# A two-helix minibinder against a Crp/Fnr family regulator

Let me begin with a tryptophan, the only one in our target, which sat near the end of a long helix at one edge of the binding site. The target was a Crp/Fnr family transcriptional regulator from Ilyobacter, or possibly one domain of it.

The target sequence: MIDKKVLDRIFEILPKTSLFGGISEEEIEYFAMLMEEVRYKEGDVIFSEGEPPGDSYLILDGKVDFLMLGEKLGTVKDGKLFGVVAPLGIQKQLSTAIAKTDITLAVIPKMALLKISEERQELFGKIMFNIARDLARNLILVKKILMEHMEWCKID

The starting design, a 67-residue minibinder: NSYRKTFETLQTVAGAYMMLSRIANELAKAEDDDDDDDDDRKRRRKIAKEALKMVDEAEKKLDAILQ

Predicted structure:
């Protein structure tokens, strides 16, 4: 159960996150009531590549690094959601998530998304749409890196 | 129930995104290494081209959801 201070933090990070786009304050409060707060210290492992799928996480404060096969994929900060996509079609975590700083996370239990899908279908649709939009933005960044590499590889 | 299929599609795309992000980062790291020969550049350009095709496929899946 999320307390009032954590709910206030969620409202403070709204400009930094796409998760709550188009979602009313009542819907945000409902979603937040399904969350729990957890804290990690710099260097702590949140989950490891190869582990069974687990909960999803919204970063309330701090930064998280992602590694795959020992290589850093990137860093995300407050307002980013991670871990949401591992549970349903992939039987293991694809990356290791490590606290880059001390962090505070809102934990979205694995069953919370299922509960929303059953009880608040319109809200679930909004959450899925927001996640899709975030992935589309992330793919644009990956596309830019790949296109820049294609240009770098040209030999004149 | 229709949202479950949407969530499964997002999961597939997110898996692809993680792999593509790694490929992109590895290729970007290779740009800082000046000891590559022409065959290495040609191979890496081919990898980037195939990765871009996979990005296009993932974008099409997301467009279907975002319509």
């Amino acid at each position: 159960m999320i307390d009032k201070k954590v709910l206030d933090r969620i409202f403070e990070i709204l400009p930094k996150t796409s998760l709550f786009g188009g979602i009313s304050e009542e819907e945000i409060e409902y979603f937040a009531m399904l969350m729990e707060e957890v804290r990690y210290k710099e260097g702590d492992v949140i989950f490891s590549e190869g582990e069974p799928p687990g909960d999803s996480y919204l970063i309330l404060d701090g930064k998280v690094d992602f590694l795959m096969l020992g290589e850093k994929l990137g860093t995300v900060k407050d307002g980013k959601l991670f871990g949401v996509v591992a549970p349903l079609g992939i039987q293991k975590q694809l990356s290791t998530a490590i606290a880059k700083t001390d962090i505070t996370l809102a934990v979205i239990p694995k069953m919370a998304l299922l509960k929303i899908s059953e009880e608040r279908q319109e809200l679930f649709g909004k959450i899925m749409f927001n996640i899709a939009r975030d992935l589309a933005r992330n793919l644009i960044l990956v596309k830019k890196i790949l296109m820049e590499h294609m240009e770098w590889c040209k030999i004149d | 129930n229709s949202y479950r299929k949407t969530f499964e599609t997002l999961q597939t795309v997110a898996g692809a995104y993680m792999m593509l992000s790694r490929i992109a980062n590895e290729l970007a790291k290779a740009e800082d290494d000046d000891d590559d020969d022409d065959d290495d550049r040609k191979r890496r350009r081919k990898i980037a081209k195939e990765a871009l095709k996979m990005v296009d496929e993932a974008e099409k899946k997301l467009d279907a959801i975002l319509q």

Every structure and outcome I describe was computed, not measured.

The binder laid two helices along the target stretch from Phe124 to Trp152, and its first helix also reached the strands and loops around the target's Met68 and Leu88. A script chose the substitutions, and each mutant was built on, and compared with, the best design so far.

1. Here is the binder carrying R22Y/N25K, which was predicted to bind far worse than the starting design. In the first helix, Arg22 had rested against the target's Met68 and Leu69, while Asn25 only grazed its Leu73 and Ile145. The pair added an aromatic ring and moved a positive charge one turn along. No reliable pose emerged, so we cannot say which change hurt.

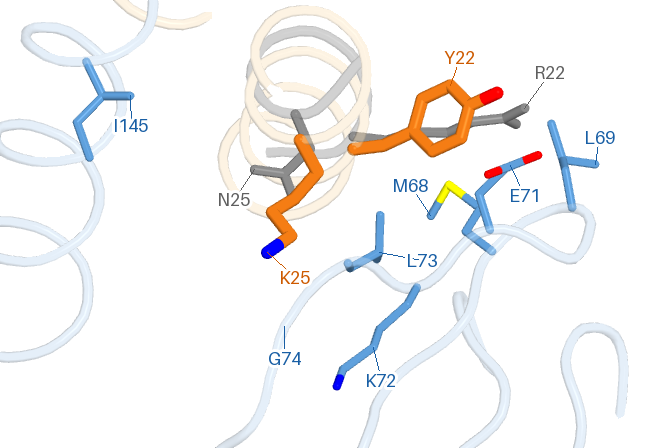
R22Y/N25K near target Met68, Leu69, Leu73 and Ile145, with old side chains gray, new ones orange and target residues blue. Only one of the repeated predictions is pictured each time, with dashes for its possible hydrogen bonds; the text counts only contacts that most of the models share.

2. With R22Y/E59L, the binder was predicted to hold the target far less firmly. Glu59, in the second helix, had touched the target's Leu139 and formed a salt bridge with its Lys143. Leucine cannot pair with a charge, which was a plausible cost, but Arg22 changed too, and the mutant could not be placed with confidence.

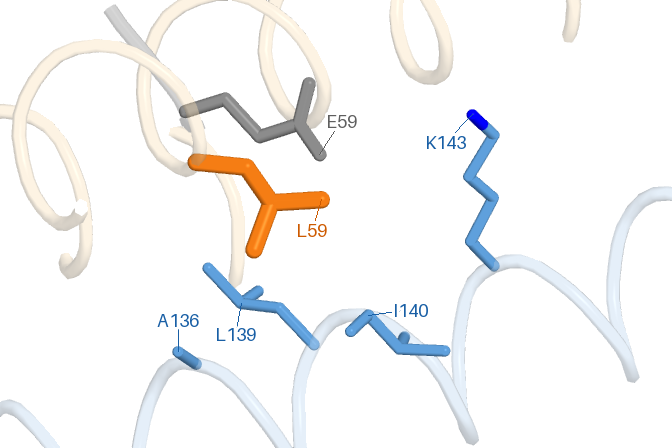
E59L beside target Ala136, Leu139, Ile140 and Lys143.

3. Y3P/E31R left the design a much weaker predicted binder. Tyr3, in the binder's opening loop, had lain against the target's Gln121, Phe124 and Gly125. Glu31, at the far end of the first helix, had hydrogen-bonded to target His149 and touched Trp152. One end lost a ring, the other reversed its charge, and the pose was too uncertain to read.

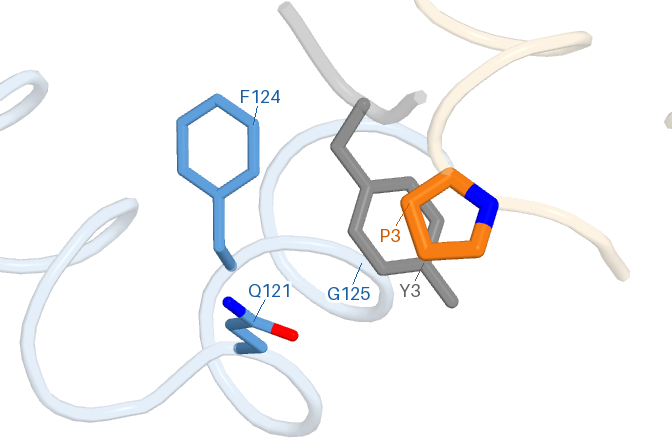
Y3P beside target Gln121, Phe124 and Gly125.

4. Here is the binder carrying Y3F/L62V, which fell far below the starting design in predicted binding. Position 3 lost only a hydroxyl. Leu62, in the second helix, had nestled among the target's Ala132, Leu135 and Ala136. Valine is shorter and less at home in a helix, so it may have filled that space poorly, though no trustworthy pose confirmed this.

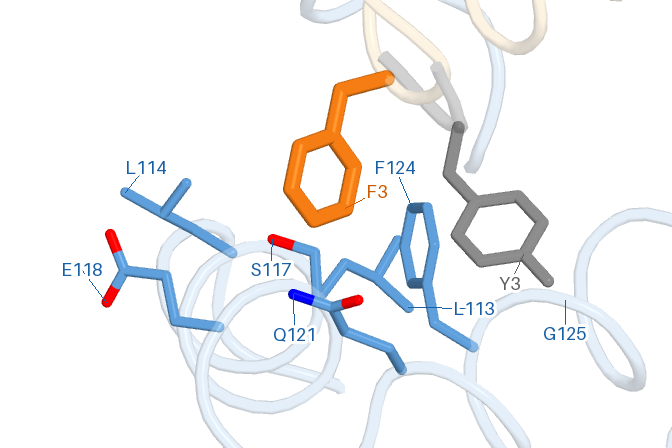
Y3F, laid onto the earlier design's pose, near target Ser117, Gln121, Phe124 and Gly125.

5. With L27Q/K49F, the modelled hold on the target was far looser. The binder's Leu27 had leaned on target His149 and hydrogen-bonded to it through the backbone, while Lys49, in the second helix, lay against target Met150. A nonpolar side chain became polar and a flexible one became aromatic. Without a dependable pose, the cause stayed open.

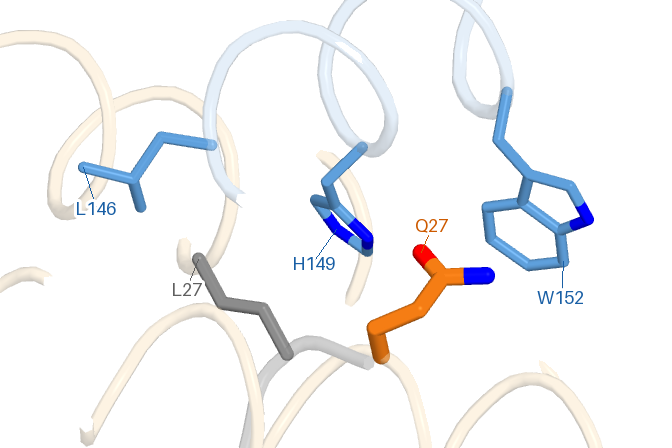
L27Q, laid onto the earlier design's pose, near target Leu146, His149 and Trp152.

6. L27M/L62V left the design a far weaker binder in the prediction, with no settled placement. Both positions stayed nonpolar, one having faced target His149 and the other the patch around Leu135. Since L62V also appeared in mutant 4, we might suspect the shortened side chain, but it was never tested alone.

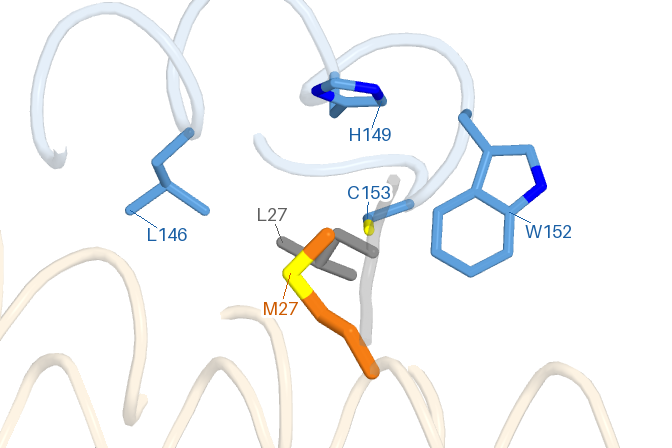
L27M beside target Leu146, His149, Trp152 and Cys153.

7. Here is the binder carrying L27H/R41I, which badly underperformed the starting design in computed binding. Arg41, early in the second helix, had touched target Trp152 and hydrogen-bonded to its backbone, a bond isoleucine's side chain cannot make. Histidine brought a polar ring to the position facing target His149. Either could have mattered, and the pose was unresolved. The starting design remained the best design so far.

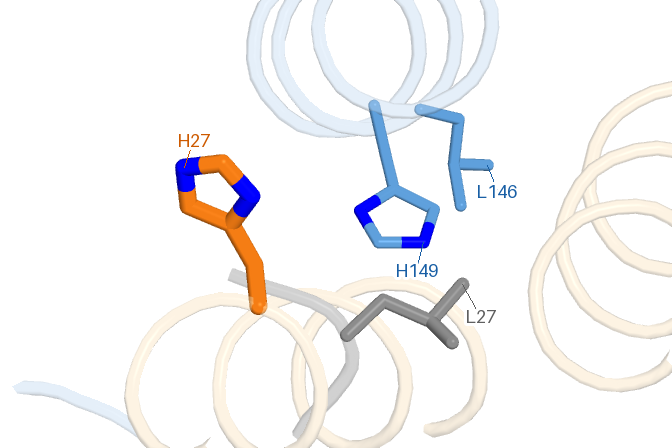
L27H, laid onto the earlier design's pose, near target Leu146 and His149.

8. With E8Q/E31R, the binder was predicted to hold the target more firmly, and both substitutions were carried forward. Position 8 had no steady target contact before or after. Arg31 still touched target Trp152, but the hydrogen bonds from binder positions 31 and 27 to His149 disappeared. Elsewhere, Val13 met target Leu135, and Asn25 bonded to the backbone of target Lys72. Perhaps removing two negative charges helped the first helix settle. E31R had also been in mutant 3, however, so it guaranteed nothing by itself.

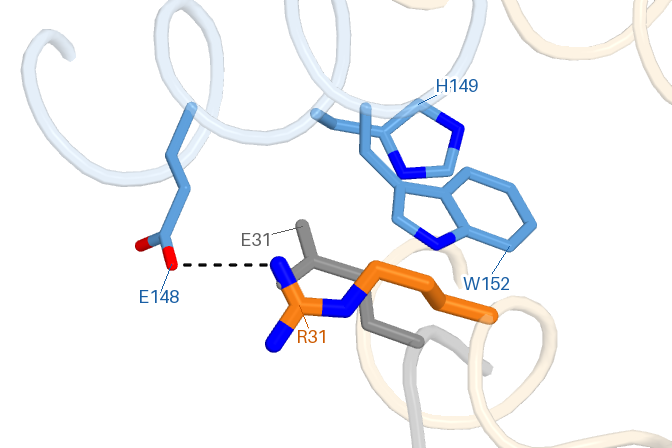
E31R beside target Glu148, His149 and Trp152.

9. M19R/A30G left the design a stronger predicted binder, and it became the best design so far. Met19, midway along the first helix, had touched target Met68, whereas Arg19 lay against Leu94. Arginine can offer its carbon stem to a leucine while keeping its charge in water. Position 30 made no lasting contact either way, but Asp35, in the binder's connecting loop, now reached target Trp152, possibly helped by glycine's flexibility. Neither substitution could take sole credit.

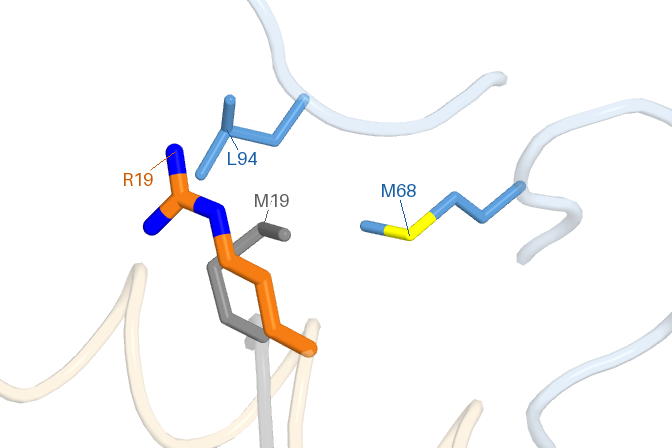
M19R with target Met68 and Leu94.

10. Here is that binder carrying R22Y/R45L, which roughly matched it in predicted binding and was not kept. Tyr22 preserved arginine's contacts with target Met68, Leu69 and Leu73 and added Glu71. In the second helix, Leu45 kept target Met150 and Cys153 but lost Lys154. The binder's Leu52 gained Met150, and its Asp35 left Trp152. In this background, packing seemed to matter more than charge at both positions.

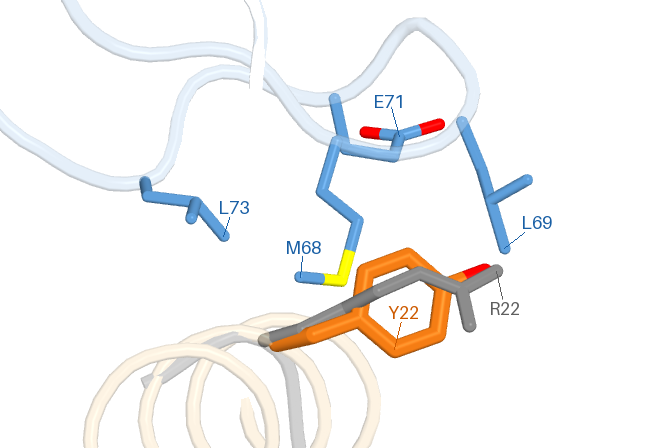
R22Y beside target Met68, Leu69, Glu71 and Leu73.

11. With S21L/L27I, the binder was expected to hold the target about as firmly, and neither substitution was retained. Ser21, in the first helix, had only brushed target Leu73 and Val142, and leucine made fuller contact with Leu73. Ile27 stayed against target His149, which gained a hydrogen bond from the backbone of binder Ala24. The added nonpolar contact brought no clear net benefit.

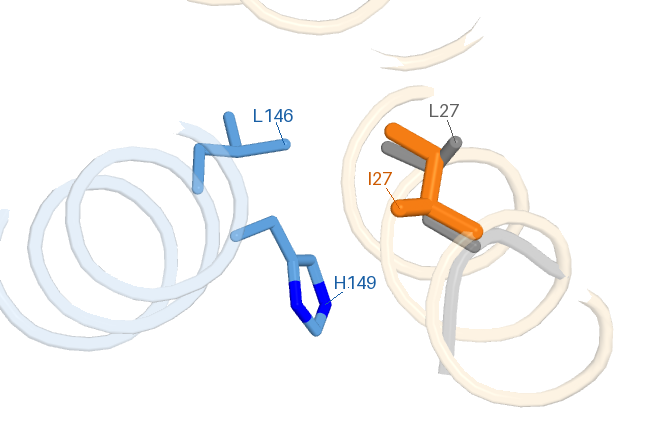
L27I beside target Leu146 and His149.

12. N25K/L27I left the design a weaker binder by prediction. Lys25 lay against target Met68, giving up asparagine's hydrogen bond to the Lys72 backbone, while Ile27 still touched His149. Despite some new contacts elsewhere, the binder's Val13 lost Leu135 and its Arg22 lost Leu69. Because L27I had been tolerated in mutant 11, lysine was the likelier cause, although that remained an inference.

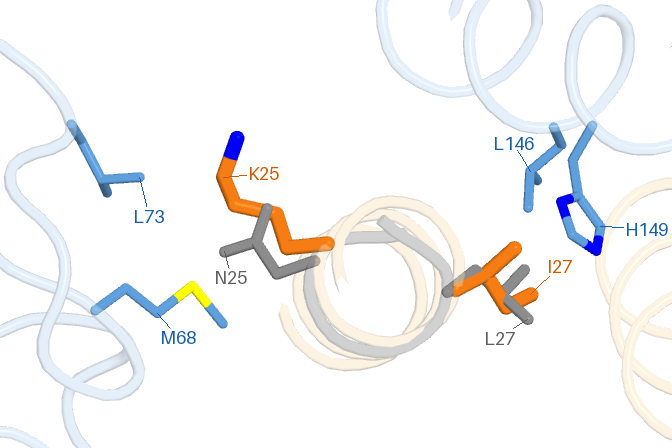
N25K/L27I, with the old binder laid onto the new pose, near target Met68, Leu73, Leu146 and His149.

13. Here is the binder carrying Y3P/L27I, which underperformed the best design so far in modelled binding. In that design Tyr3 touched target Ser117 and Phe124, but proline reached only Phe124. Ile27 again kept His149, while the binder's Arg22 and Glu59 slipped off Leu69 and Leu139, respectively. Together with mutant 3, this suggested that proline was a poor substitute for the large ring.

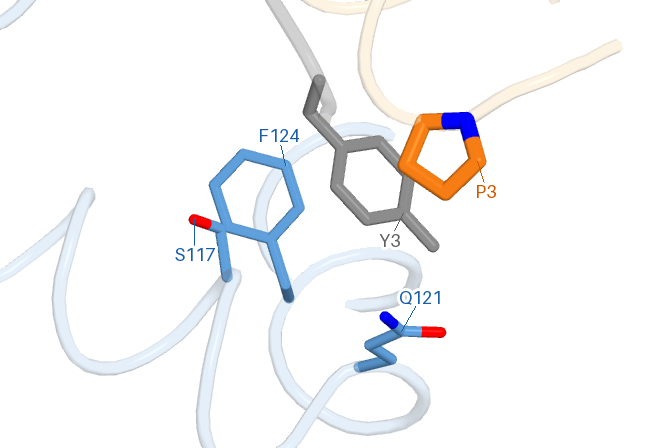
Y3P beside target Ser117, Gln121 and Phe124.

14. With Q11L/R41W, the predicted grip was far weaker. Gln11, in the first helix, had sat against Gln91 in a target loop, and Arg41 by now only skimmed target Trp152 and Cys153. Leucine may have been ill suited to a polar neighbour, or tryptophan too bulky, but there was no credible pose to tell us.

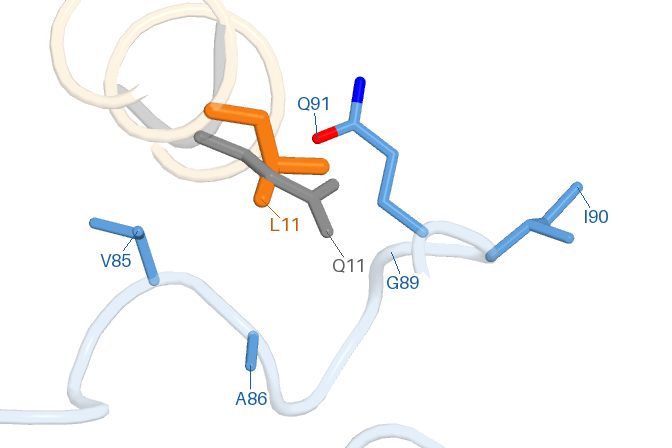
Q11L, laid onto the earlier design's pose, near target Val85, Gly89, Ile90 and Gln91.

15. Q11D/E50D left the design about as good a predicted binder, and it was not carried forward. Asp11 stayed against target Gln91 and added a backbone hydrogen bond to it. Position 50, in the second helix, had no steady contact with either side chain. Position 11 thus appeared to accept a shorter polar residue, even a charged one.

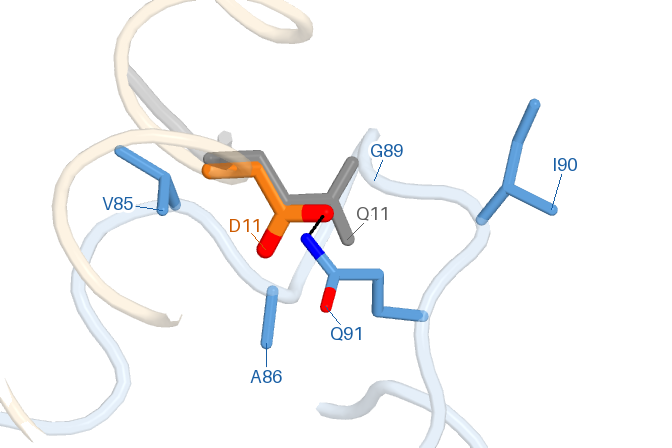
Q11D near target Val85, Gly89, Ile90 and Gln91.

16. Here is the binder carrying Y17L/L52W, which was predicted to bind far worse than the best design so far. Leu17, in the first helix, kept tyrosine's target partners, Asn138, Leu139 and Val142. Trp52, in the second, kept Lys143, Leu146 and Met147 and added Met150. However, the binder's Ala48 lost Met150 and its Phe7 lost Phe124. Tryptophan may have crowded the interface, or leucine covered too little of it, but the contacts did not fully explain so large a drop.

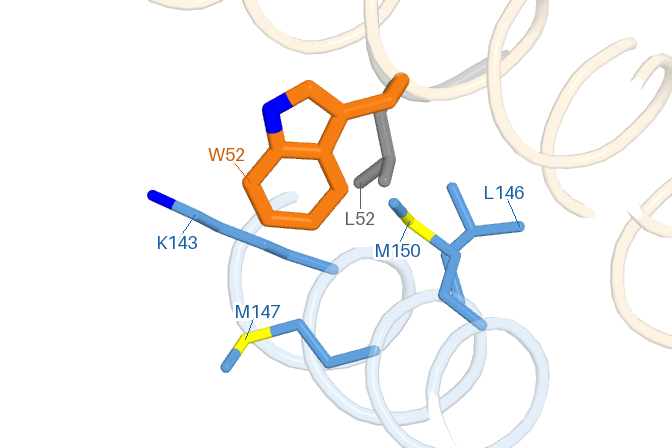
L52W among target Lys143, Leu146, Met147 and Met150.

17. With R19M/R31E, the binder was computed to hold the target far less firmly. Arg19 had rested on target Leu94, and Arg31, in the best design so far, on His149. Reverting them left only E8Q/A30G on the starting sequence, and no convincing pose. So at least one arginine mattered here, whether through packing or charge, though we cannot say which.

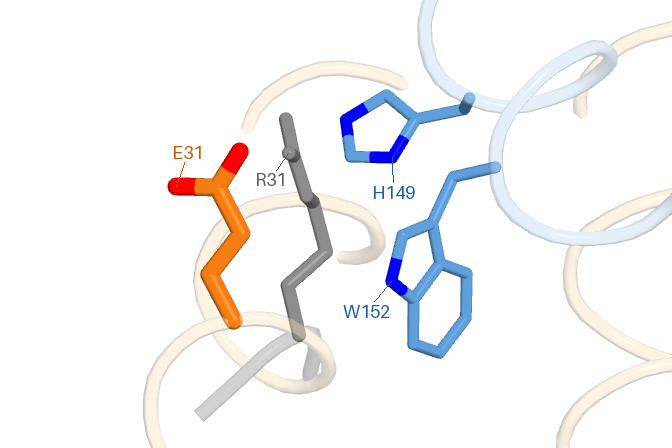
R31E, laid onto the earlier design's pose, near target His149 and Trp152.

18. N25Y/L52S left the design a roughly equal binder in the prediction, and it was not adopted. Tyr25 traded the bond to target Lys72 for hydrogen bonds to Glu71 and the Met68 backbone, and lay against Met68 and Leu73. Ser52 kept target Lys143 but no longer reached Leu146 or Met147. A gain on the first helix may have offset a loss on the second.

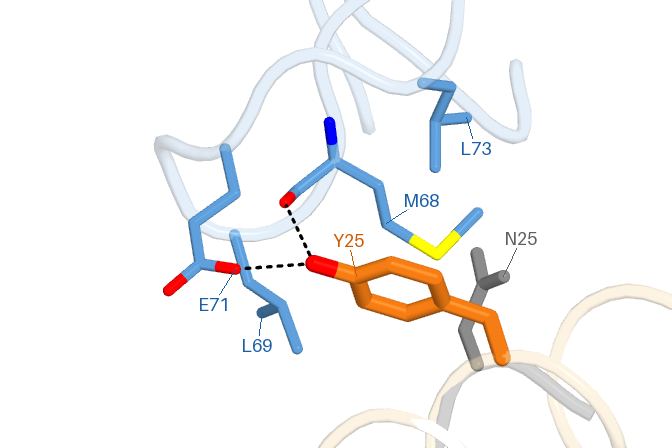
N25Y, with the old binder laid onto the new pose, near target Met68, Leu69, Glu71 and Leu73.

The overall best was therefore mutant 9, which carried E8Q/M19R/A30G/E31R. It was predicted to bind far better than the starting design, with a confidently modelled interface.

Its sequence: NSYRKTFQTLQTVAGAYMRLSRIANELAKGRDDDDDDDDDRKRRRKIAKEALKMVDEAEKKLDAILQ

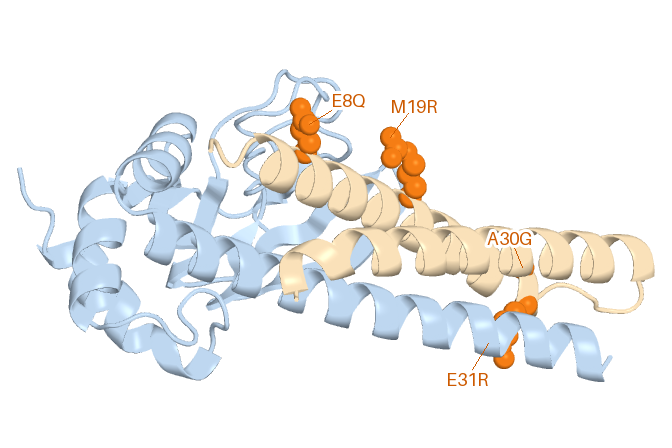
The whole final complex, with the target pale blue, the binder pale orange and the side chains changed by E8Q/M19R/A30G/E31R as orange spheres.

So what did this target want from a binder? The predictions favored a long nonpolar face. On the first helix, Phe7, Leu10, Val13 and Tyr17 covered the target from Phe124 to Val142. On the second, Leu52 met target Leu146 and Met147, while Leu62 and Leu66 surrounded Ala132. Beside this face, the binder's Glu59 and Lys29 formed salt bridges with target Lys143 and Glu71, respectively.

Around the edges, the predictions favored keeping arginine at binder positions 19 and 31 together, facing target Leu94 and His149. They also leaned toward tyrosine at 3, a polar side chain at 11, asparagine or perhaps tyrosine to bond with target backbone from 25, and leucine or isoleucine at 27. Positions 22 and 45 tolerated tyrosine and leucine in the improved design.

They gave reason to avoid proline at 3, leucine at 11, lysine at 25, valine at 62, removing the acid at 59, and shrinking 17 while enlarging 52. Each of those warnings came from a pair of substitutions, so take them as leads. And remember that a new contact did not always improve predicted binding, so look at what the rest of the interface gave up.